# Mutating a helical minibinder against a Chloroflexia toxin

Target, a toxin from a Chloroflexia bacterium (possibly one domain of it): MSEVVFSPRAQADLDEIWEYTADRWDIQQADSYLRDLVLACSAVASGARKGRDAGDIRAGYFKITVVSHVVFYKERDGIMDVIRVLHQQMDMTRHLY

Starting minibinder, 83 residues: SLKEKLRRKKVEKAFKKILKEVRKLAKKGPNLETGRELFKLLLKATKGFEEDDMEELYEVMRERMTPEELQNYESMMAAFFGQ

Predicted structure:
Amino acid sequence: MSEVVFSPRAQADLDEIWEYTADRWDIQQADSYLRDLVLACSAVASGARKGRDAGDIRAGYFKITVVSHVVFYKERDGIMDVIRVLHQQMDMTRHLY
Amino acid sequence: SLKEKLRRKKVEKAFKKILKEVRKLAKKGPNLETGRELFKLLLKATKGFEEDDMEELYEVMRERMTPEELQNYESMMAAFFGQ
Repeated sequence: MSEVVFSPRAQADLDEIWEYTADRWDIQQADSYLRDLVLACSAVASGARKGRDAGDIRAGYFKITVVSHVVFYKERDGIMDVIRVLHQQMDMTRHLY
Repeated sequence: SLKEKLRRKKVEKAFKKILKEVRKLAKKGPNLETGRELFKLLLKATKGFEEDDMEELYEVMRERMTPEELQNYESMMAAFFGQ
């Protein structure tokens, strides 16, 4: 079973998503959406779900899309190393920096 | 194949719901309320979607929404998620 590791920036991304959802909808929906994001990562790490190559955005990166967010990650020694969790936009190339 | 046809139907159904909602909410303008309503619809419309479904949905949105519709979609989502 592979492990998921969130970078400090990815953890901050998740905290921000939680805060906006909790403030603008409610805490239960924020918890639920964050759980969806984390479970999607776990599914990738276990092999139950497969991400897409995002090397066109940045070499060595992969991605999965969860509703309106994209999880960007690298694979390292059986670990899913989550780098960023960004809002889905129609042009994603401008936001990984 | 049957799987591909079912996926296209599922994505088409979701796309039509999203486009209808974007057009309706755009009349009210981008704000927290319209962003919340759009996100609530996205959650419902994409329930059970796998990565291929999500990628096709966003591809269809980029190809079939007008520039104005795409801008309205992005502005409403930005209002909700602070982008």

The site on the target combined a helical face, including Tyr20, Arg24, Trp25 and Tyr33, with strands and loops bearing Arg52, Lys63, Thr65, Val67, His87 and Met90. The binder met it with helices 2, 3 and 4. All structures and effects described here are model predictions, and none was tested by experiment. Each mutant was made from, and compared with, the best design up to that point, called the working design.

## The helical face around target Trp25

The first mutant was p.Leu43Tyr, in binder helix 2, where leucine had rested against target Trp25, Tyr33 and Val67. Predicted binding was stronger, and this became the working design. Tyrosine kept those contacts, reached target Asp36, and hydrogen-bonded to both Asp36 and the Ser32 backbone. Elsewhere, binder Glu51 gained a hydrogen bond to target Thr65, and binder Glu55 a salt bridge to target Arg52. A ring with a polar tip probably suited this patch, which was hydrophobic with a polar rim.

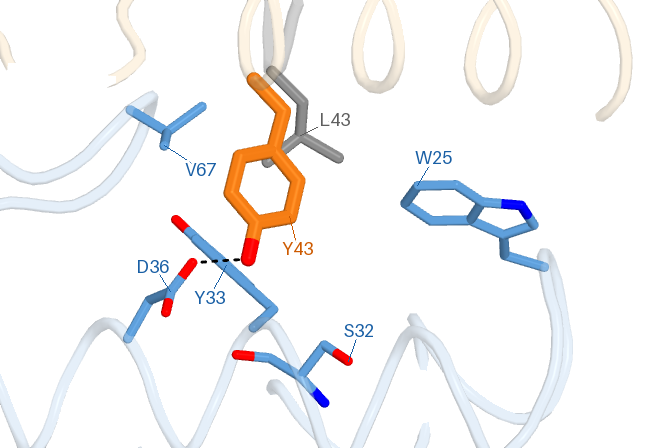
Binder p.Leu43Tyr beside target Trp25, Ser32, Tyr33, Asp36 and Val67, with the old side chain gray, the new one orange and target residues blue. Dashes in these pictures mark polar contacts in a single prediction; the text follows the consensus of the predictions, so the two can differ.

In helix 4, p.Phe80Trp enlarged a ring that lay against target Thr21, Arg24 and Trp25 while its backbone hydrogen-bonded to Arg24. This mutant ranked far worse. Tryptophan still touched Arg24 and Trp25 but left Thr21, and its backbone bond moved to target Tyr20. Binder Phe81 also picked up Tyr20, while binder Tyr58, Glu74 and Met77 each lost a contact. The bulkier ring seemed to have pushed helix 4 out of position.

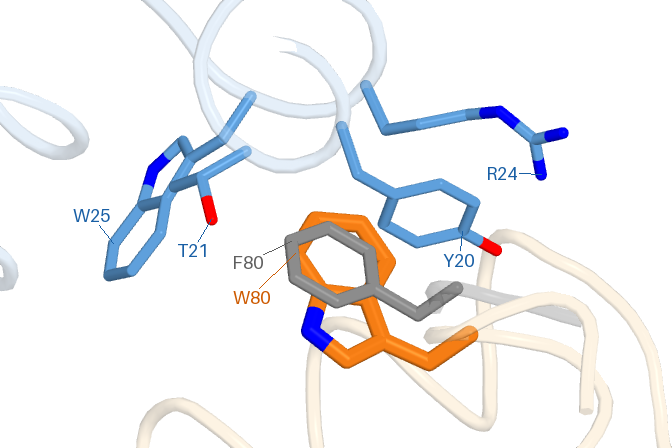
Binder p.Phe80Trp with target Tyr20, Thr21, Arg24 and Trp25.

The mutation p.Phe80Glu put an acid in place of the same phenylalanine, next to target Arg24. Predicted affinity decreased sharply. Glutamate hydrogen-bonded to target Trp25, but the ring's packing and the backbone bond were gone, and binder Arg36, Tyr43 and Tyr58 lost contacts too. Taken with the tryptophan result, this suggested a need for a hydrophobic group of about phenylalanine's size.

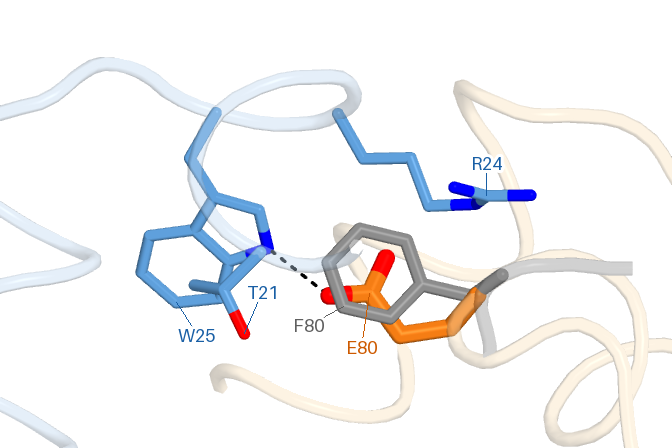
Binder p.Phe80Glu with target Thr21, Arg24 and Trp25.

Next came p.Tyr43Trp + p.Glu50Asp. Binder Tyr43 had spanned target Trp25, Tyr33, Asp36 and Val67 and bonded to Ser32 and Asp36, whereas Glu50, in a loop, only grazed target Arg49. The pair was predicted to boost binding, and both mutations were carried forward. Tryptophan retained the packing and the Asp36 hydrogen bond, and lay against Ser32 instead of bonding to its backbone. Binder Asp50 remained peripheral. The indole plausibly covered more surface while still donating a hydrogen bond, although neither mutation was tried alone.

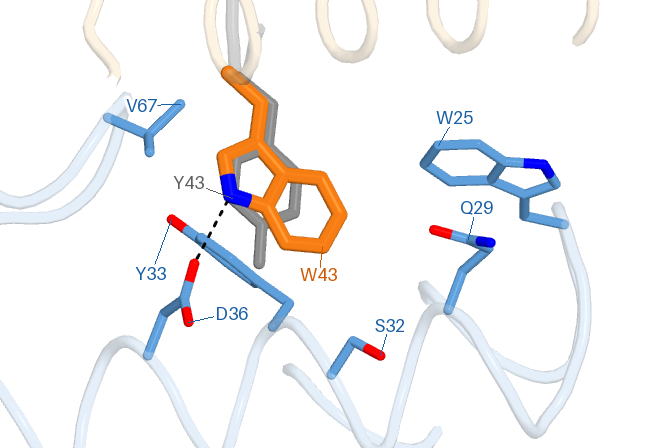
Binder p.Tyr43Trp with target Trp25, Gln29, Ser32, Tyr33, Asp36 and Val67.

## Binder helix 3 and the flanking contacts

With p.Glu55Gln, helix 3 lost a charge that had formed salt bridges with target Arg52 and Lys63. Predicted binding was about the same, so the working design stayed. Glutamine still leaned on Arg52 and hydrogen-bonded to target Thr65. Either that bond compensated or the salt bridges had contributed little.

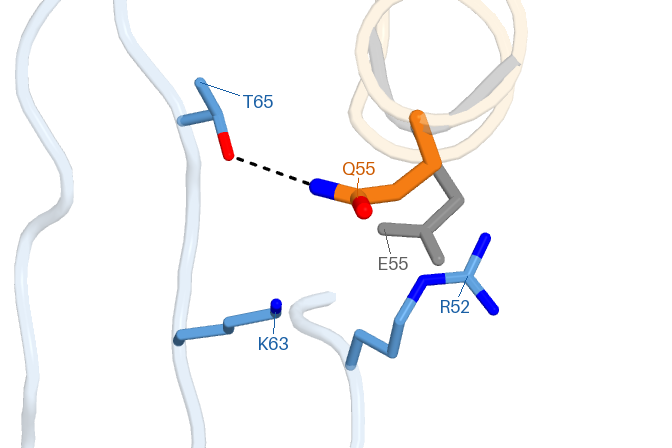
Binder p.Glu55Gln with target Arg52, Lys63 and Thr65.

The mutant p.Ile18Val + p.Ala79Val changed a helix 1 residue with no lasting target contact and a helix 4 residue whose backbone bonded to target Arg24. It was predicted to be harmless, with no gain to carry forward. Binder Val18 stayed out of the interface and Val79 kept the bond, as might be expected for an interaction made by the main chain.

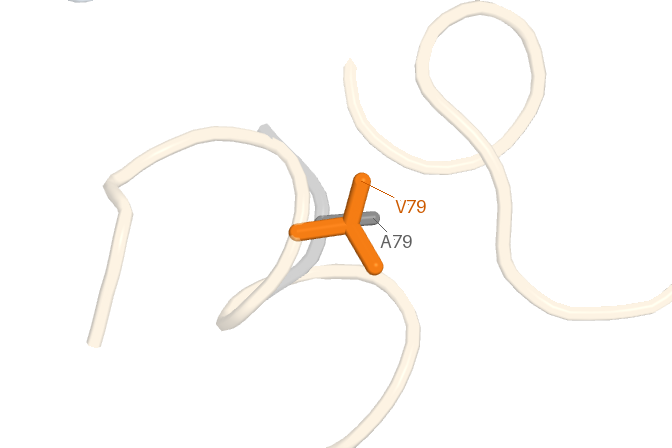
Binder p.Ala79Val, with no target residue near enough to be drawn.

In p.Leu42Asn + p.Asp52Ser, the helix 2 leucine had touched target Val67 and Ser68, and the helix 3 aspartate had formed a salt bridge with target Arg52. Predicted binding was much weaker. Asparagine hardly reached Val67, and serine offered Arg52 only a hydrogen bond. Lost hydrophobic packing, lost charge pairing or both could have been responsible.

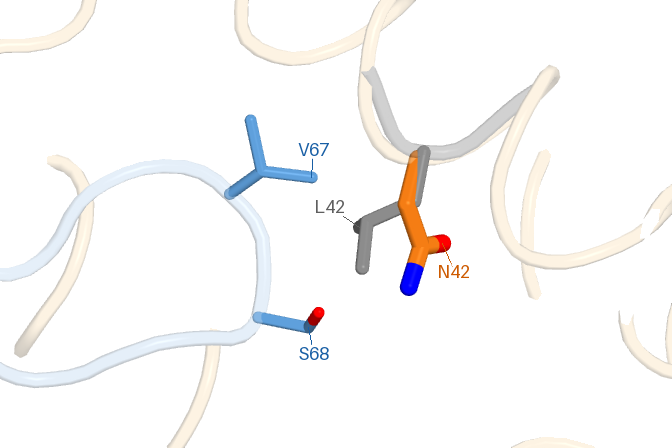
Binder p.Leu42Asn with target Val67 and Ser68.

Two helix 4 positions changed in p.Ala79Trp + p.Phe81Leu: the alanine backbone-bonded to target Arg24, and a phenylalanine that lay against target His69 and His87. The ranking was essentially unchanged, and the pair was not kept. Binder Trp79 merely brushed Arg24, Leu81 exchanged His69 for target Tyr20, and Met77 slipped off His87. This end of the helix apparently accepted more than one packing arrangement.

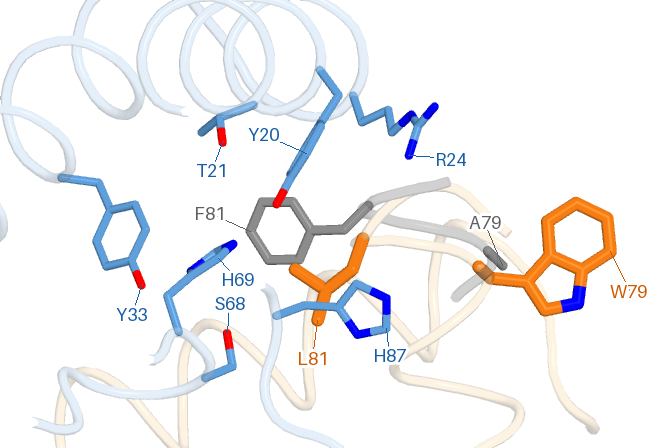
Binder p.Ala79Trp + p.Phe81Leu among target Tyr20, Arg24, His69 and His87.

## Polar contacts with the target backbone

Binder Glu51, replaced in p.Glu51Val, had lain along target Arg52 and Ile64 and hydrogen-bonded to both the backbone and side chain of Thr65. The mutation was predicted to be very harmful. No reliable bound arrangement emerged, so new contacts could not be assigned. Valine is short and its side chain cannot hydrogen-bond, which probably removed an anchor on the target strand.

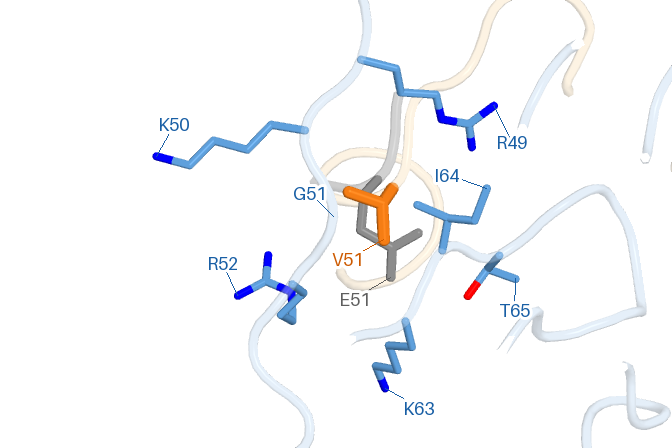
Binder p.Glu51Val, laid onto the working design's pose, near target Arg52, Lys63, Ile64 and Thr65.

On helix 2, p.Arg36Trp replaced an arginine that hydrogen-bonded to the backbone of target Arg24 and rested on Trp25. Predicted affinity fell steeply, and here too the binder could not be placed with confidence. A rigid indole presumably could not reproduce the reach and hydrogen bonding of arginine, even with an aromatic neighbour available.

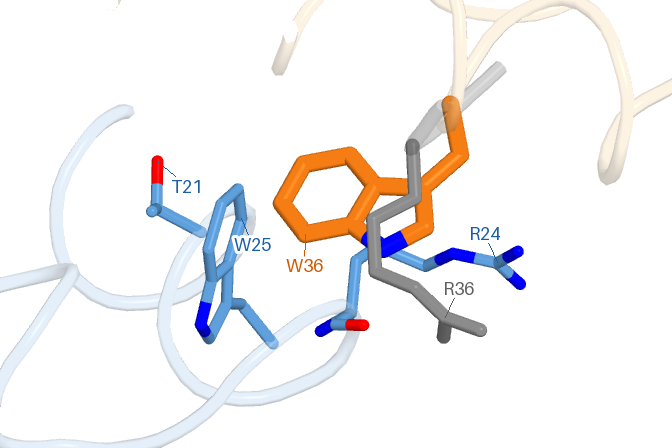
Binder p.Arg36Trp with target Thr21, Arg24 and Trp25.

The combination p.Glu51Asp + p.Met77Ala shortened both the glutamate bonded to target Thr65 and a helix 4 methionine lying on target His87. It ranked worse. Aspartate kept Ile64 and the Thr65 backbone bond and formed a salt bridge with target Arg52, but lost the bond to the Thr65 side chain. Alanine scarcely touched His87. Shorter reach at either position might have explained the decline.

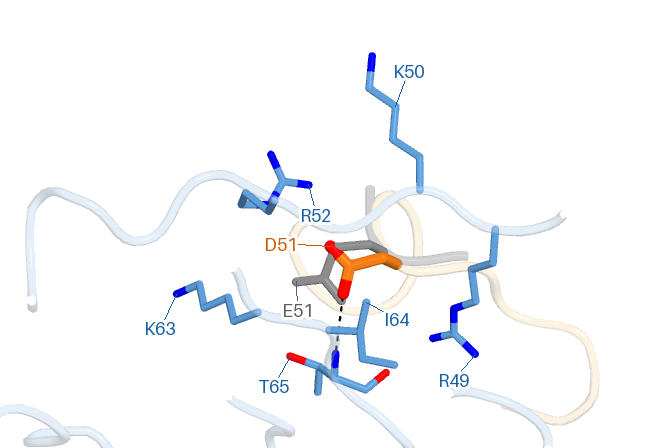
Binder p.Glu51Asp near target Arg52, Lys63, Ile64 and Thr65.

## Packing along helix 2 and at the binder's tail

The mutation p.Lys40Pro fell within helix 2, where lysine had touched target Trp25. It was predicted to diminish binding. Proline still met Trp25, but binder Arg36 lost its contact there, Leu42 left target Ser68, and Glu74 lost its bond to the target Met90 backbone. Proline lacks the amide hydrogen used in helical bonding, so a distorted helix was a likely cause.

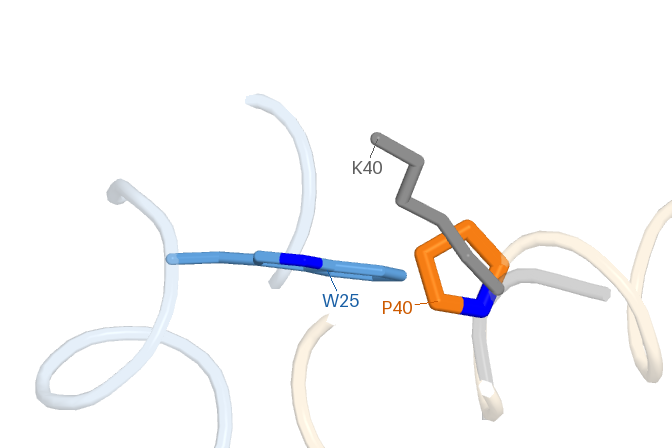
Binder p.Lys40Pro with target Trp25.

Near the binder's C terminus, p.Gly82Val added a side chain where glycine had only skimmed target Tyr20 and Arg24. Predicted affinity held steady, and the mutation was not adopted. Valine reached target His87, while binder Glu74 gained target Gln89 and Phe81 gained target Tyr33. The contacts alone did not explain why these additions brought no benefit.

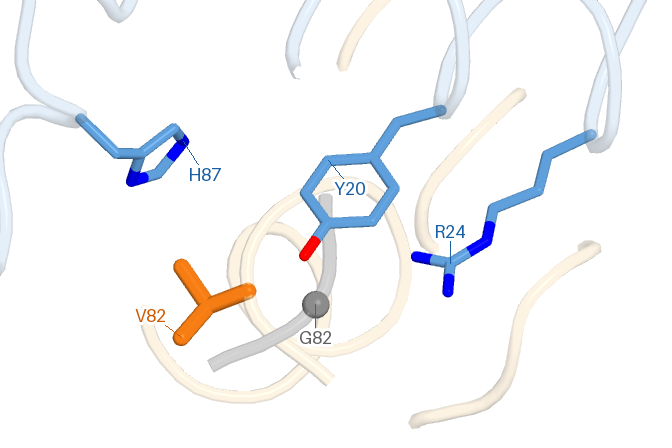
Binder p.Gly82Val with target Tyr20, Arg24 and His87.

## Around target Val67

In helix 3, p.Met54Tyr replaced a methionine that sat against target Thr65 and Val67. The mutant ranked level with the working design, which was retained. Tyrosine kept both contacts, added target Val66 and hydrogen-bonded to the Val67 backbone. There seemed to be room for a ring, though the cost of burying its hydroxyl may have offset the new bond.

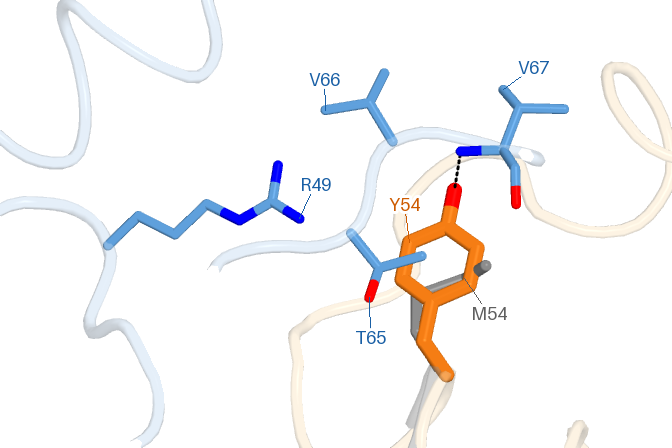
Binder p.Met54Tyr with target Arg49, Thr65, Val66 and Val67.

Another tyrosine entered with p.Thr46Tyr, at a helix 2 position that had been only just within reach of target Val67. Predicted binding was far weaker. The ring settled on Val67, but binder Leu42 and Met54 both lost that residue, and Leu42 also lost target Ser68. The larger side chain probably crowded out neighbours that already fitted.

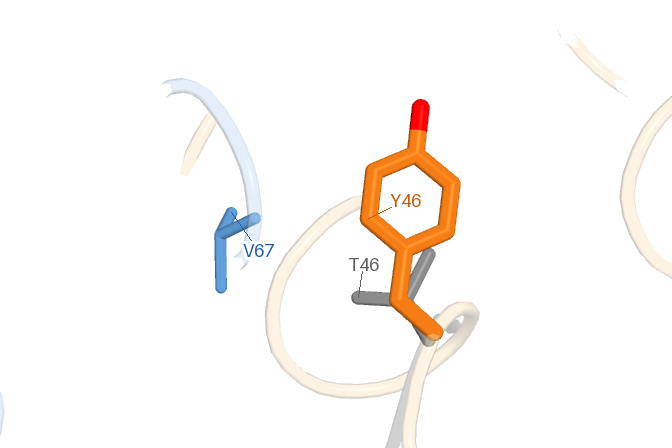
Binder p.Thr46Tyr with target Val67.

The mutant p.Leu42Lys + p.Ala79Phe altered the leucine on target Val67 and Ser68 and the alanine backbone-bonded to target Arg24. It was predicted to diminish binding greatly. Lysine touched Val67 and bonded to its backbone but lost Ser68, while Phe79 kept the Arg24 bond. Binder Glu55 lost its salt bridge to target Arg52, and Met77 left target His87. Since mutants with valine or tryptophan at 79 had been tolerated, a charge in the hydrophobic contact at 42 was the likelier cause, though it was not isolated.

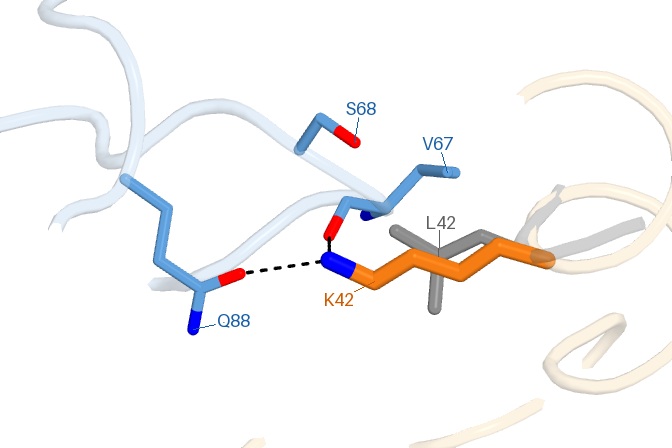
Binder p.Leu42Lys with target Val67, Ser68 and Gln88.

On its own, p.Leu42Val shortened that same leucine beside target Val67 and Ser68. Predicted affinity decreased. Valine held Val67 but not Ser68, and binder Met77 again lost target His87. All three replacements at 42 had given up Ser68, suggesting that leucine's reach mattered as well as its hydrophobicity.

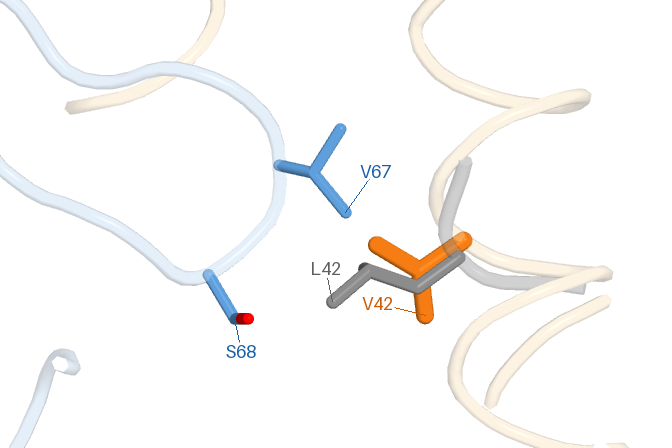
Binder p.Leu42Val with target Val67 and Ser68.

## The resulting interface

The best design overall was p.Leu43Trp + p.Glu50Asp relative to the start. It ranked far better than the starting design, and its predicted interface was confident. It also showed a salt bridge from binder Lys47 to target Asp36 that the start had lacked.

Final sequence: SLKEKLRRKKVEKAFKKILKEVRKLAKKGPNLETGRELFKLLWKATKGFDEDDMEELYEVMRERMTPEELQNYESMMAAFFGQ

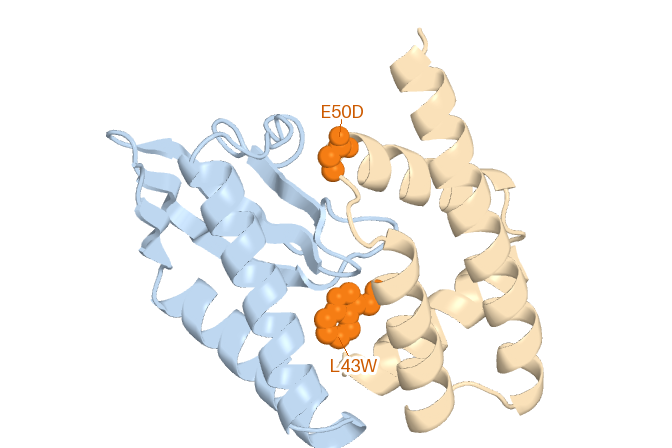
The whole final complex, with the target pale blue, the binder pale orange and side chains that differ from the start as orange spheres.

The predictions favored a large aromatic hydrogen-bond donor at binder position 43, covering target Trp25, Tyr33 and Val67 and reaching Asp36. They also favored keeping phenylalanine at 80 against target Thr21, Arg24 and Trp25, and leucine at 42 against Val67 and Ser68. Two long polar side chains appeared to anchor the binder: Arg36 on the target Arg24 backbone and Glu51 on target Thr65. Binder Tyr58, Met61, Leu70, Tyr73 and Glu74 surrounded target Met90 but were never varied.

Binder positions 54, 55, 79, 81 and 82 tolerated some change without predicted gain. The predictions disfavored hydrophobic replacements for the polar anchors, tryptophan or an acid at 80, a bulky ring at 46, proline within helix 2, and a shorter or probably a polar residue at 42. Added contacts were a poor bargain when they displaced existing ones.